# Fitting a minibinder to a CBS domain protein from Desulfuribacillus

The site on this CBS domain-containing protein from Desulfuribacillus poses a problem of mixed chemistry. Its helices offer leucine, valine, isoleucine and phenylalanine side chains, with lysines and glutamates close by. A binder has to cover the greasy surface while accommodating those charges. All structures and binding effects described here are computed, not measured.

Target sequence: MLLVSEFRNTPAVTVEPSTSLKECLDIMERERFRHLLVIEAGKLVGIVVRKDIEGALRQPSRYPETPVEWVMSKNLVTVNNDTSLLDALKLMKKYKYSGLPVMDGDQVAGMFTETDVVKAFIAIIERENIS

Starting binder, 72 residues: DDDDDDDDEIASLFLRLYDLIKAGKSDKKINKAGRKLLKKYVEITDDEDVKQFLMKNPPEIIKALKRAFRRQ

Computed backbone of the complex, before any changes:
Amino acid sequence: MLLVSEFRNTPAVTVEPSTSLKECLDIMERERFRHLLVIEAGKLVGIVVRKDIEGALRQPSRYPETPVEWVMSKNLVTVNNDTSLLDALKLMKKYKYSGLPVMDGDQVAGMFTETDVVKAFIAIIERENIS
Amino acid sequence: DDDDDDDDEIASLFLRLYDLIKAGKSDKKINKAGRKLLKKYVEITDDEDVKQFLMKNPPEIIKALKRAFRRQ
Repeated sequence: MLLVSEFRNTPAVTVEPSTSLKECLDIMERERFRHLLVIEAGKLVGIVVRKDIEGALRQPSRYPETPVEWVMSKNLVTVNNDTSLLDALKLMKKYKYSGLPVMDGDQVAGMFTETDVVKAFIAIIERENIS
Repeated sequence: DDDDDDDDEIASLFLRLYDLIKAGKSDKKINKAGRKLLKKYVEITDDEDVKQFLMKNPPEIIKALKRAFRRQ
């Protein structure tokens, strides 16, 4: 069984709760990331994806200067390096999430995303000598 | 045209295929579930080498998955 830790995780891109929606979009575009993790005092407090920000900005009461904490998801579902691929998939299915933060204790170690699931799938097939 | 039901997410498709293989269901059910999963992976990956790999030979890929999942 493959573990979450067996795949390359880039460091997660983080912002503070006060970071504006405009700046979050700029960071996502520049870094080509789909998820931003919101860190306050060294702790993960939220996650936001581009679609959440774009949806918020369509509302008349939301402006590009709005702090990300007003939009971010606070329902944090996380995994760690010892989480099995199947357990991570069960969490993604249960909560309908396309990516989960990977934690090492209280610290964010990275993300586990649908792209990582594809990589794990390929690794399984290659182990069985398909060419 | 594609059928875009609520169960078309990667995690759900992967787990369904895994369960069908572990339960020893018919090759017809396994192949259908496997092709649906492969189609979804092709849609979400940006890596052209991965896309070509996934499209290369779906029956052989599904056969490899059957072997791998039976080991679990």

Each candidate adds mutations to the template, meaning the best design so far, and is compared with it. Headings refer to binder residues.

## Phenylalanine in place of Glu60, methionine in place of Ala64

At first look, Phe60 with Met64 is predicted to be binding-neutral, so the template stays. Both sit in the binder's fourth helix. Glu60 only grazes the target's Ile130, whereas Phe60 rests against Asn129. Met64 keeps alanine's contact with target Glu128 but trades Ile130 for Asn129. The added hydrophobic bulk meets polar residues, which may explain why it earns nothing.

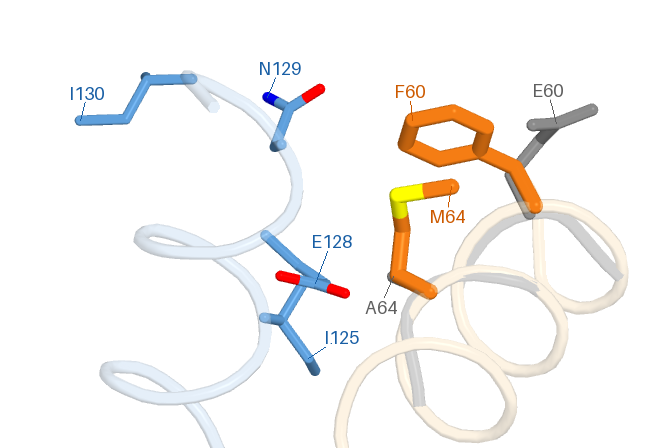
Phenylalanine in place of Glu60 and methionine in place of Ala64 near target Glu128, Asn129 and Ile130, with old side chains gray, new ones orange and target residues blue. Only one of the repeated predictions is pictured each time, with dashes for its possible hydrogen bonds; the description keeps to bonds found in a majority of the models.

## Phenylalanine in place of Leu38

Between the template and the Phe38 candidate, neither is the better predicted binder, and the mutation is dropped. Leucine and phenylalanine both touch the target's Phe121 from the second helix. Elsewhere, binder Phe14 gains target Val117 while binder Phe53 loses target Ile122. Pairing aromatic rings offers no evident advantage here.

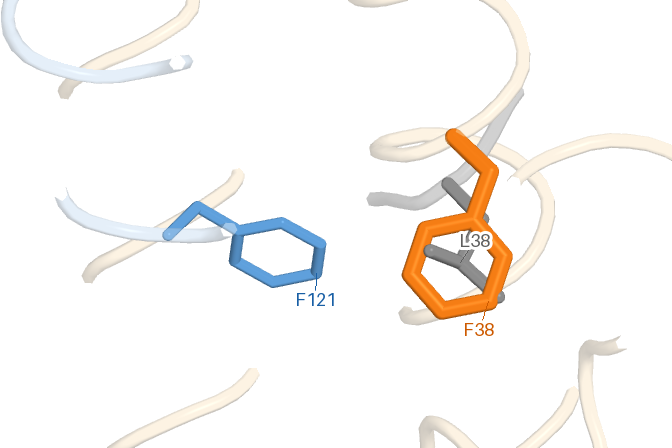
Phenylalanine in place of Leu38, beside target Phe121.

## Tyrosine in place of Leu15, histidine in place of Arg67

The model gives Tyr15 with His67 severely impaired binding, and both are discarded. In the template, first-helix Leu15 lies against the target's Leu89, Lys90 and Lys93. Fourth-helix Arg67 forms a salt bridge with target Glu128 and a hydrogen bond to its backbone. Histidine, shorter and mostly neutral, is an unlikely substitute, but this candidate has no reliable modelled arrangement, so neither mutation can be singled out.

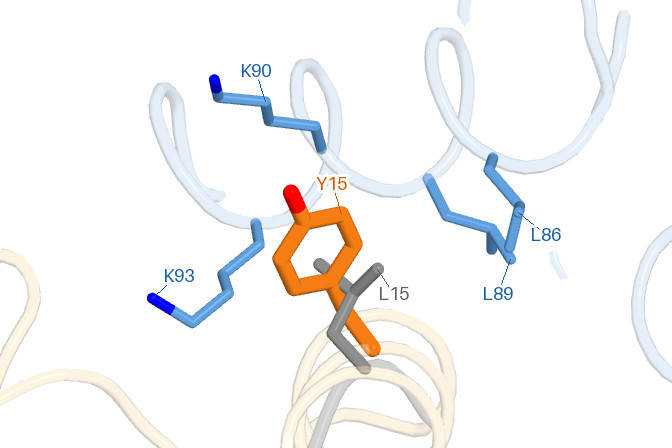
Tyrosine in place of Leu15, with target Leu86, Leu89, Lys90 and Lys93.

## Phenylalanine in place of Leu15, arginine in place of Ile44

Phe15 with Arg44 appears to hurt predicted binding badly, leaving the template unchanged. Phe15 retains leucine's partners and adds target Leu86, but binder Ala11, Ser12 and Leu38 lose contacts, as though the ring were wedging the surfaces apart. In the second helix, Ile44 touches the target's Glu114 and Val118. Arg44 forms a salt bridge with Glu114, but gives up Val118 and brings positive charge near target Arg34. Either mutation could be costly.

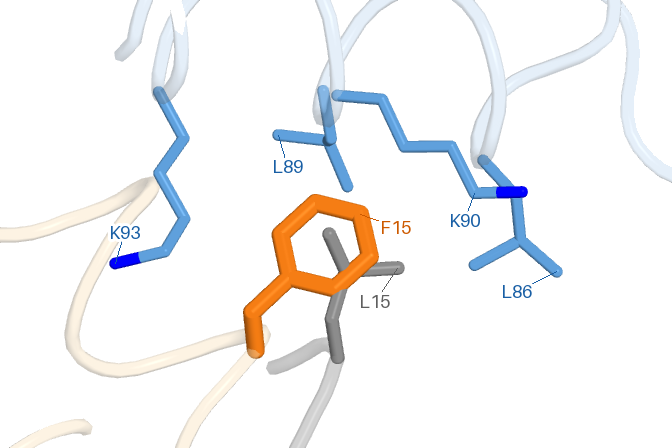
Phenylalanine in place of Leu15, with target Leu86, Leu89, Lys90 and Lys93.

## Phenylalanine in place of Arg67

Set against the Phe67 candidate, the template is the better predicted binder and is kept. The ring still touches the target's Glu128, but arginine's salt bridge and backbone hydrogen bond are gone, and binder Phe53 loses target Ile122. Since this mutation comes alone, it suggests that position 67 contributes through charge and hydrogen bonding, which mere contact cannot replace.

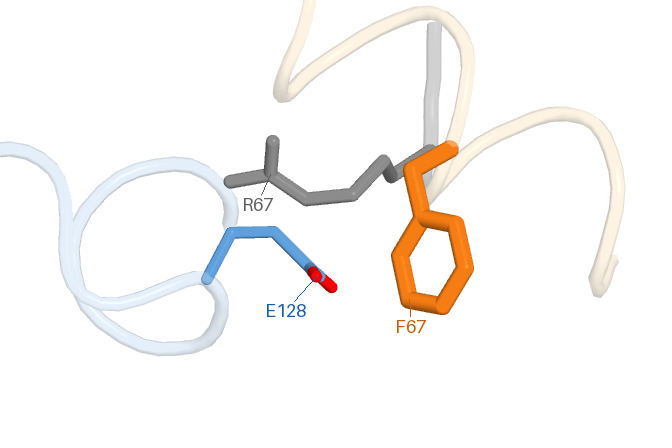
Phenylalanine in place of Arg67, beside target Glu128.

## Glycine in place of Ser12, tyrosine in place of Phe14

Modelling of Gly12 with Tyr14 indicates improved binding, and this becomes the template. Both lie in the first helix. Ser12 rests on the target's Lys93, which glycine only brushes. Tyr14 keeps phenylalanine's contact with target Leu89 but exchanges Phe121 for Val117. Binder Glu9 also ends up near target Glu114, a like charge. The helix may be seating differently, though these contacts do not clearly explain the gain or assign it to either mutation.

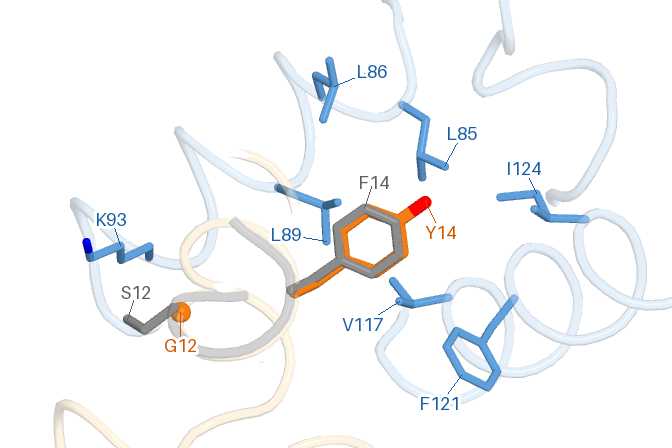
Glycine in place of Ser12 and tyrosine in place of Phe14, with target residues including Leu89, Lys93, Val117 and Phe121.

## Methionine in place of Tyr41

On a first reading, Met41 helps predicted binding greatly, and it is carried forward. From the second helix, methionine touches the target's Val118 and Phe121 just as tyrosine does, while binder Tyr14 now reaches Phe121 too. A plausible explanation is that a slim, flexible side chain fits this hydrophobic spot better than a rigid ring, letting its neighbours settle.

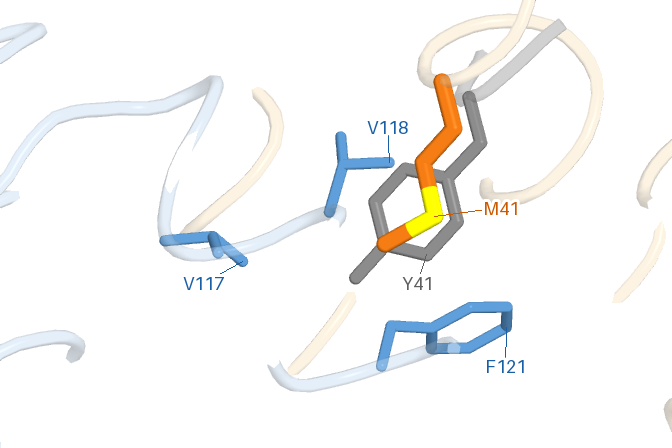
Methionine in place of Tyr41, with target Val117, Val118 and Phe121.

## Tyrosines in place of Leu15 and Ile61

Of the template and the Tyr15 and Tyr61 candidate, the template is expected to bind far better, so it stands. Tyr15 keeps the target's Lys90 and Lys93 but loses Leu89. In the fourth helix, Tyr61 keeps target Ile125 but loses Phe121. Each ring thus surrenders a hydrophobic partner. A ring at position 15 again accompanies a large loss, although never as the sole mutation.

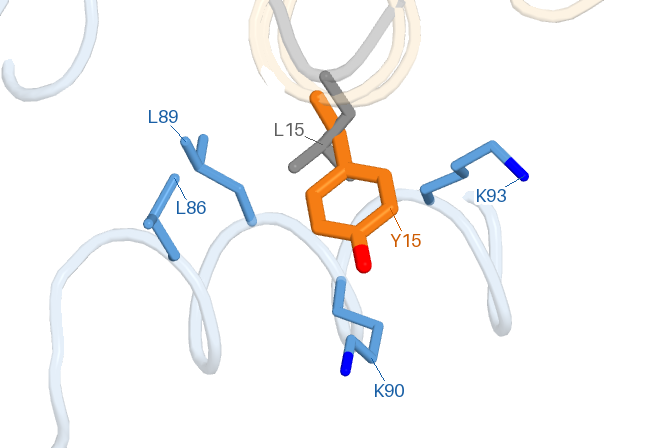
Tyrosine in place of Leu15, with target Leu86, Leu89, Lys90 and Lys93.

## Glutamate in place of Leu37, aspartate in place of Ala68

Computed binding is heavily impaired for Glu37 with Asp68, and neither is kept. In the template, second-helix Leu37 touches the target's Phe121, and fourth-helix Ala68 touches Glu128. The candidate's placement is too uncertain to read contacts from. Burying one carboxylate against a ring and setting another beside a glutamate are both plausible penalties.

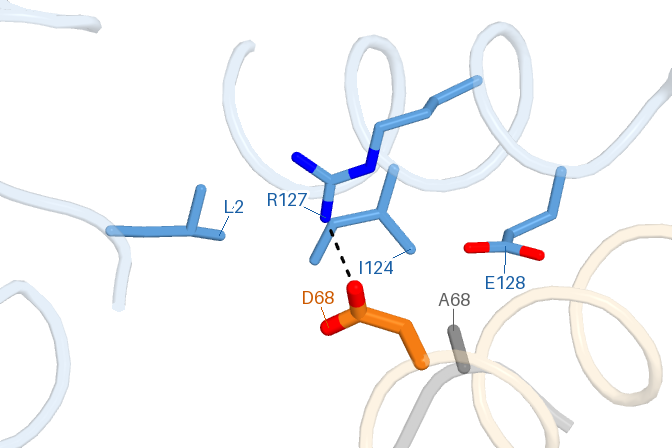
Aspartate in place of Ala68, with target Leu2, Ile124, Arg127 and Glu128.

## Leucine in place of Ile10, arginine in place of Asn57

Leu10 with Arg57 looks neutral for predicted binding, so the template holds. In the first helix, Leu10 retains isoleucine's contact with target Val117 and adds Glu114. Loop residue Asn57 has no stable partner, while Arg57 hydrogen bonds to the backbone of target Ser131. That residue ends the chain and may be too mobile to make a useful anchor.

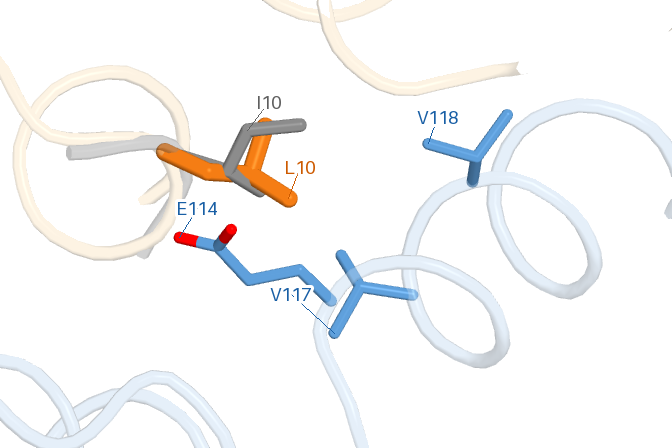
Leucine in place of Ile10, with target Glu114, Val117 and Val118.

## Tryptophan in place of Ile61, phenylalanine in place of Leu65

Neither the template nor the Trp61 and Phe65 candidate comes out ahead in predicted binding, and the pair is set aside. Both fourth-helix positions keep the target's Phe121 and Ile125, and Phe65 adds Ile124. Among other shifts, binder Arg67 gains a hydrogen bond to target Asn129, while binder Tyr14 loses Phe121. The larger rings seem to redistribute contacts without improving the fit.

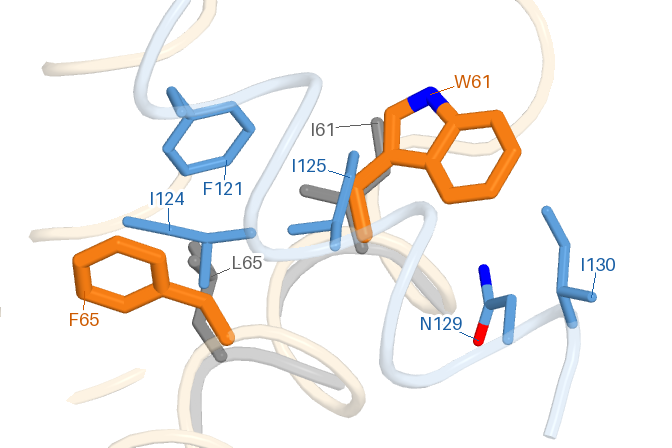
Tryptophan in place of Ile61 and phenylalanine in place of Leu65, with target residues including Phe121, Ile124 and Ile125.

## Leucine in place of Ala11, phenylalanine in place of Met41

The calculation shows sharply impaired binding for Leu11 with Phe41, so both are rejected. First-helix Leu11 meets the same target residues as alanine: Leu89, Met92 and Lys93. Phe41 keeps target Phe121 but loses Val118, and binder Tyr14, Ile44 and Phe53 each lose a partner. Crowding at either position could hold the binder away from the surface.

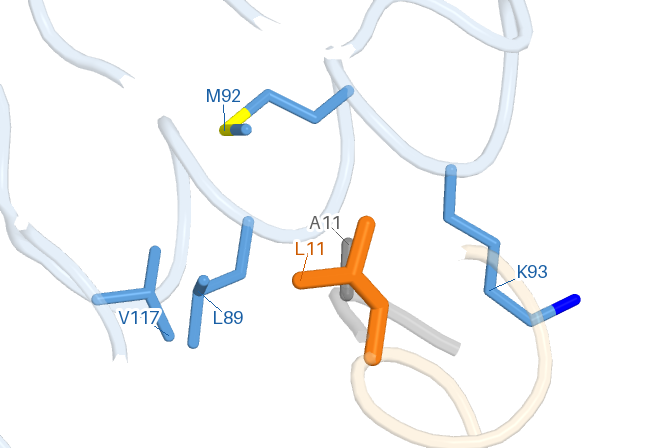
Leucine in place of Ala11, with target Leu89, Met92, Lys93 and Val117.

## Leucine in place of Ile61, glutamate in place of Gln72

An initial check predicts little effect on binding from Leu61 with Glu72, and the template remains. Leu61 holds the target's Ile125 but releases Phe121. At the binder's end, Gln72 only skims target Leu2 and Ile124, and glutamate has no lasting contact. These positions appear to tolerate modest changes.

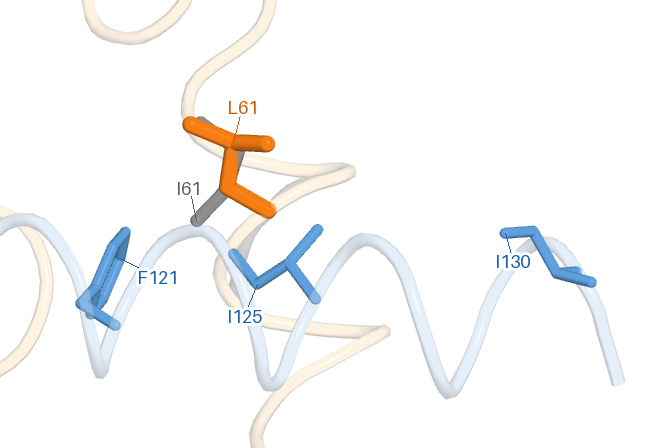
Leucine in place of Ile61, with target Phe121, Ile125 and Ile130.

## Tyrosines in place of Met41 and Phe53

Compared with the Tyr41 and Tyr53 candidate, the template is the stronger predicted binder and is retained. Tyr41 adds target Val117 to methionine's partners, and third-helix Tyr53 touches target Ile122 and Ile125 as phenylalanine does. Binder Ala64 and Phe69 lose contacts, however. The result agrees with the earlier preference for methionine at 41, though the added hydroxyl at 53 may contribute.

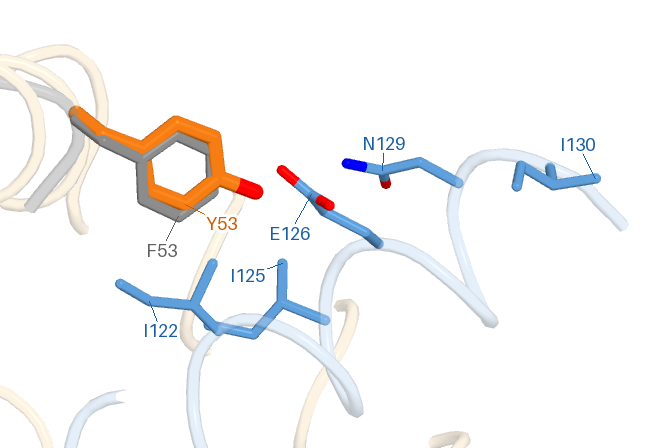
Tyrosine in place of Phe53, with target residues including Ile122, Ile125 and Glu126.

## Lysine in place of Glu9, phenylalanine in place of Leu65

Modelled binding is essentially unaltered by Lys9 with Phe65, so neither is adopted. Lys9, just before the first helix, removes the like-charge pairing with target Glu114 but hardly reaches that residue. Phe65 again adds target Ile124 to Phe121 and Ile125. The repulsion may be weak at this edge, and the extra ring contact again brings no visible benefit.

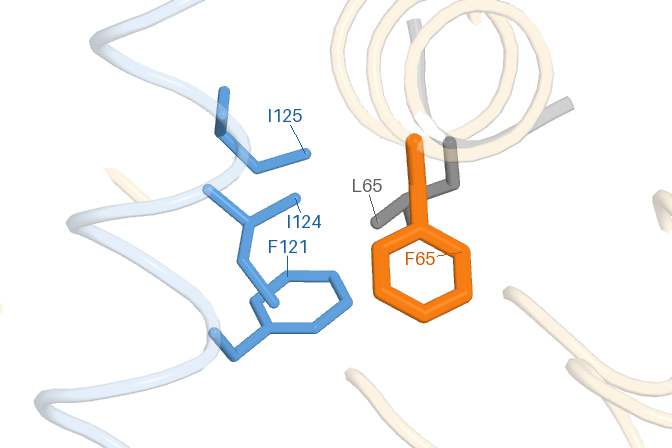
Phenylalanine in place of Leu65, with target Phe121, Ile124 and Ile125.

## Methionine in place of Leu37, lysine in place of Leu38

At a glance, Met37 with Lys38 helps predicted binding, and both join the template. Each original leucine touches the target's Phe121. Met37 maintains that contact, while Lys38 has no steady partner and presumably faces solvent. Binder Ile10, Leu17 and Met41 gain target Val118, Phe121 and Ile122 respectively, while binder Ala11, Tyr14 and Leu54 each lose a contact. The hydrophobic core may repack more comfortably, but neither mutation can claim the gain alone.

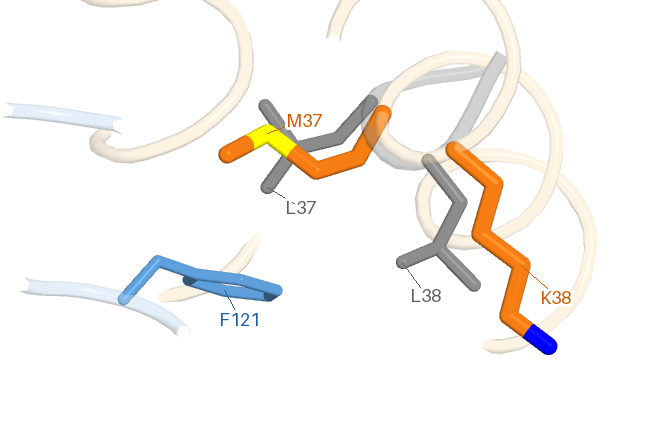
Methionine in place of Leu37 and lysine in place of Leu38, beside target Phe121.

## What this target wants from a binder

The best design carries Gly12, Tyr14, Met37, Lys38 and Met41. It is predicted to bind far better than the starting binder, with a confidently modelled interface.

Final sequence: DDDDDDDDEIAGLYLRLYDLIKAGKSDKKINKAGRKMKKKMVEITDDEDVKQFLMKNPPEIIKALKRAFRRQ

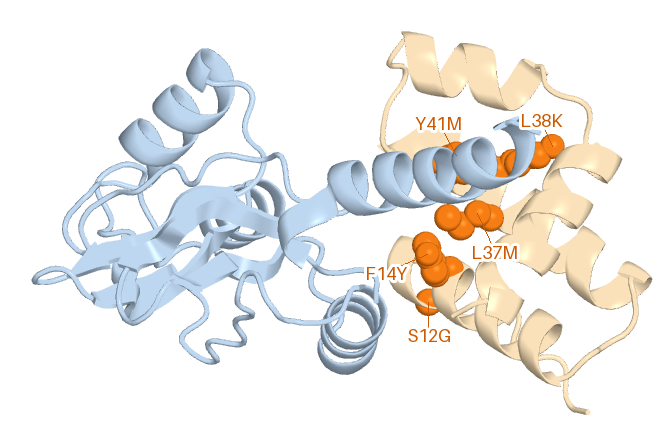
The whole final complex, with the target pale blue, the binder pale orange and side chains that differ from the start as orange spheres.

The predictions favor close, uncrowded hydrophobic coverage of the target's Phe121, supplied by binder Tyr14, Leu17, Met37, Met41 and Leu65. The clearest lesson is flexible methionine over tyrosine at 41. Binder Ile10, Ile44, Val50, Phe53 and Ile61 extend that coverage across target Val117, Val118, Ile122 and Ile125. Near target Leu89, small Ala11 and aliphatic Leu15 appear preferable, though the evidence comes from paired mutations.

At the rim, the models favor complementary charge, particularly binder Arg67 against target Glu128. The final model also pairs binder Arg71 with Glu128, Asp47 and Asp49 with target Lys119, and Lys56 with target Glu126, although none of these binder positions is varied.

The predictions argue against replacing Arg67 with a hydrophobe or putting rings at 41. With less certainty, they warn against rings at 15, bulk at 11, arginine at 44 and acids at 37 or 68. Extra bulk along the fourth helix at 60, 64 and 65 is tolerated but brings no predicted gain.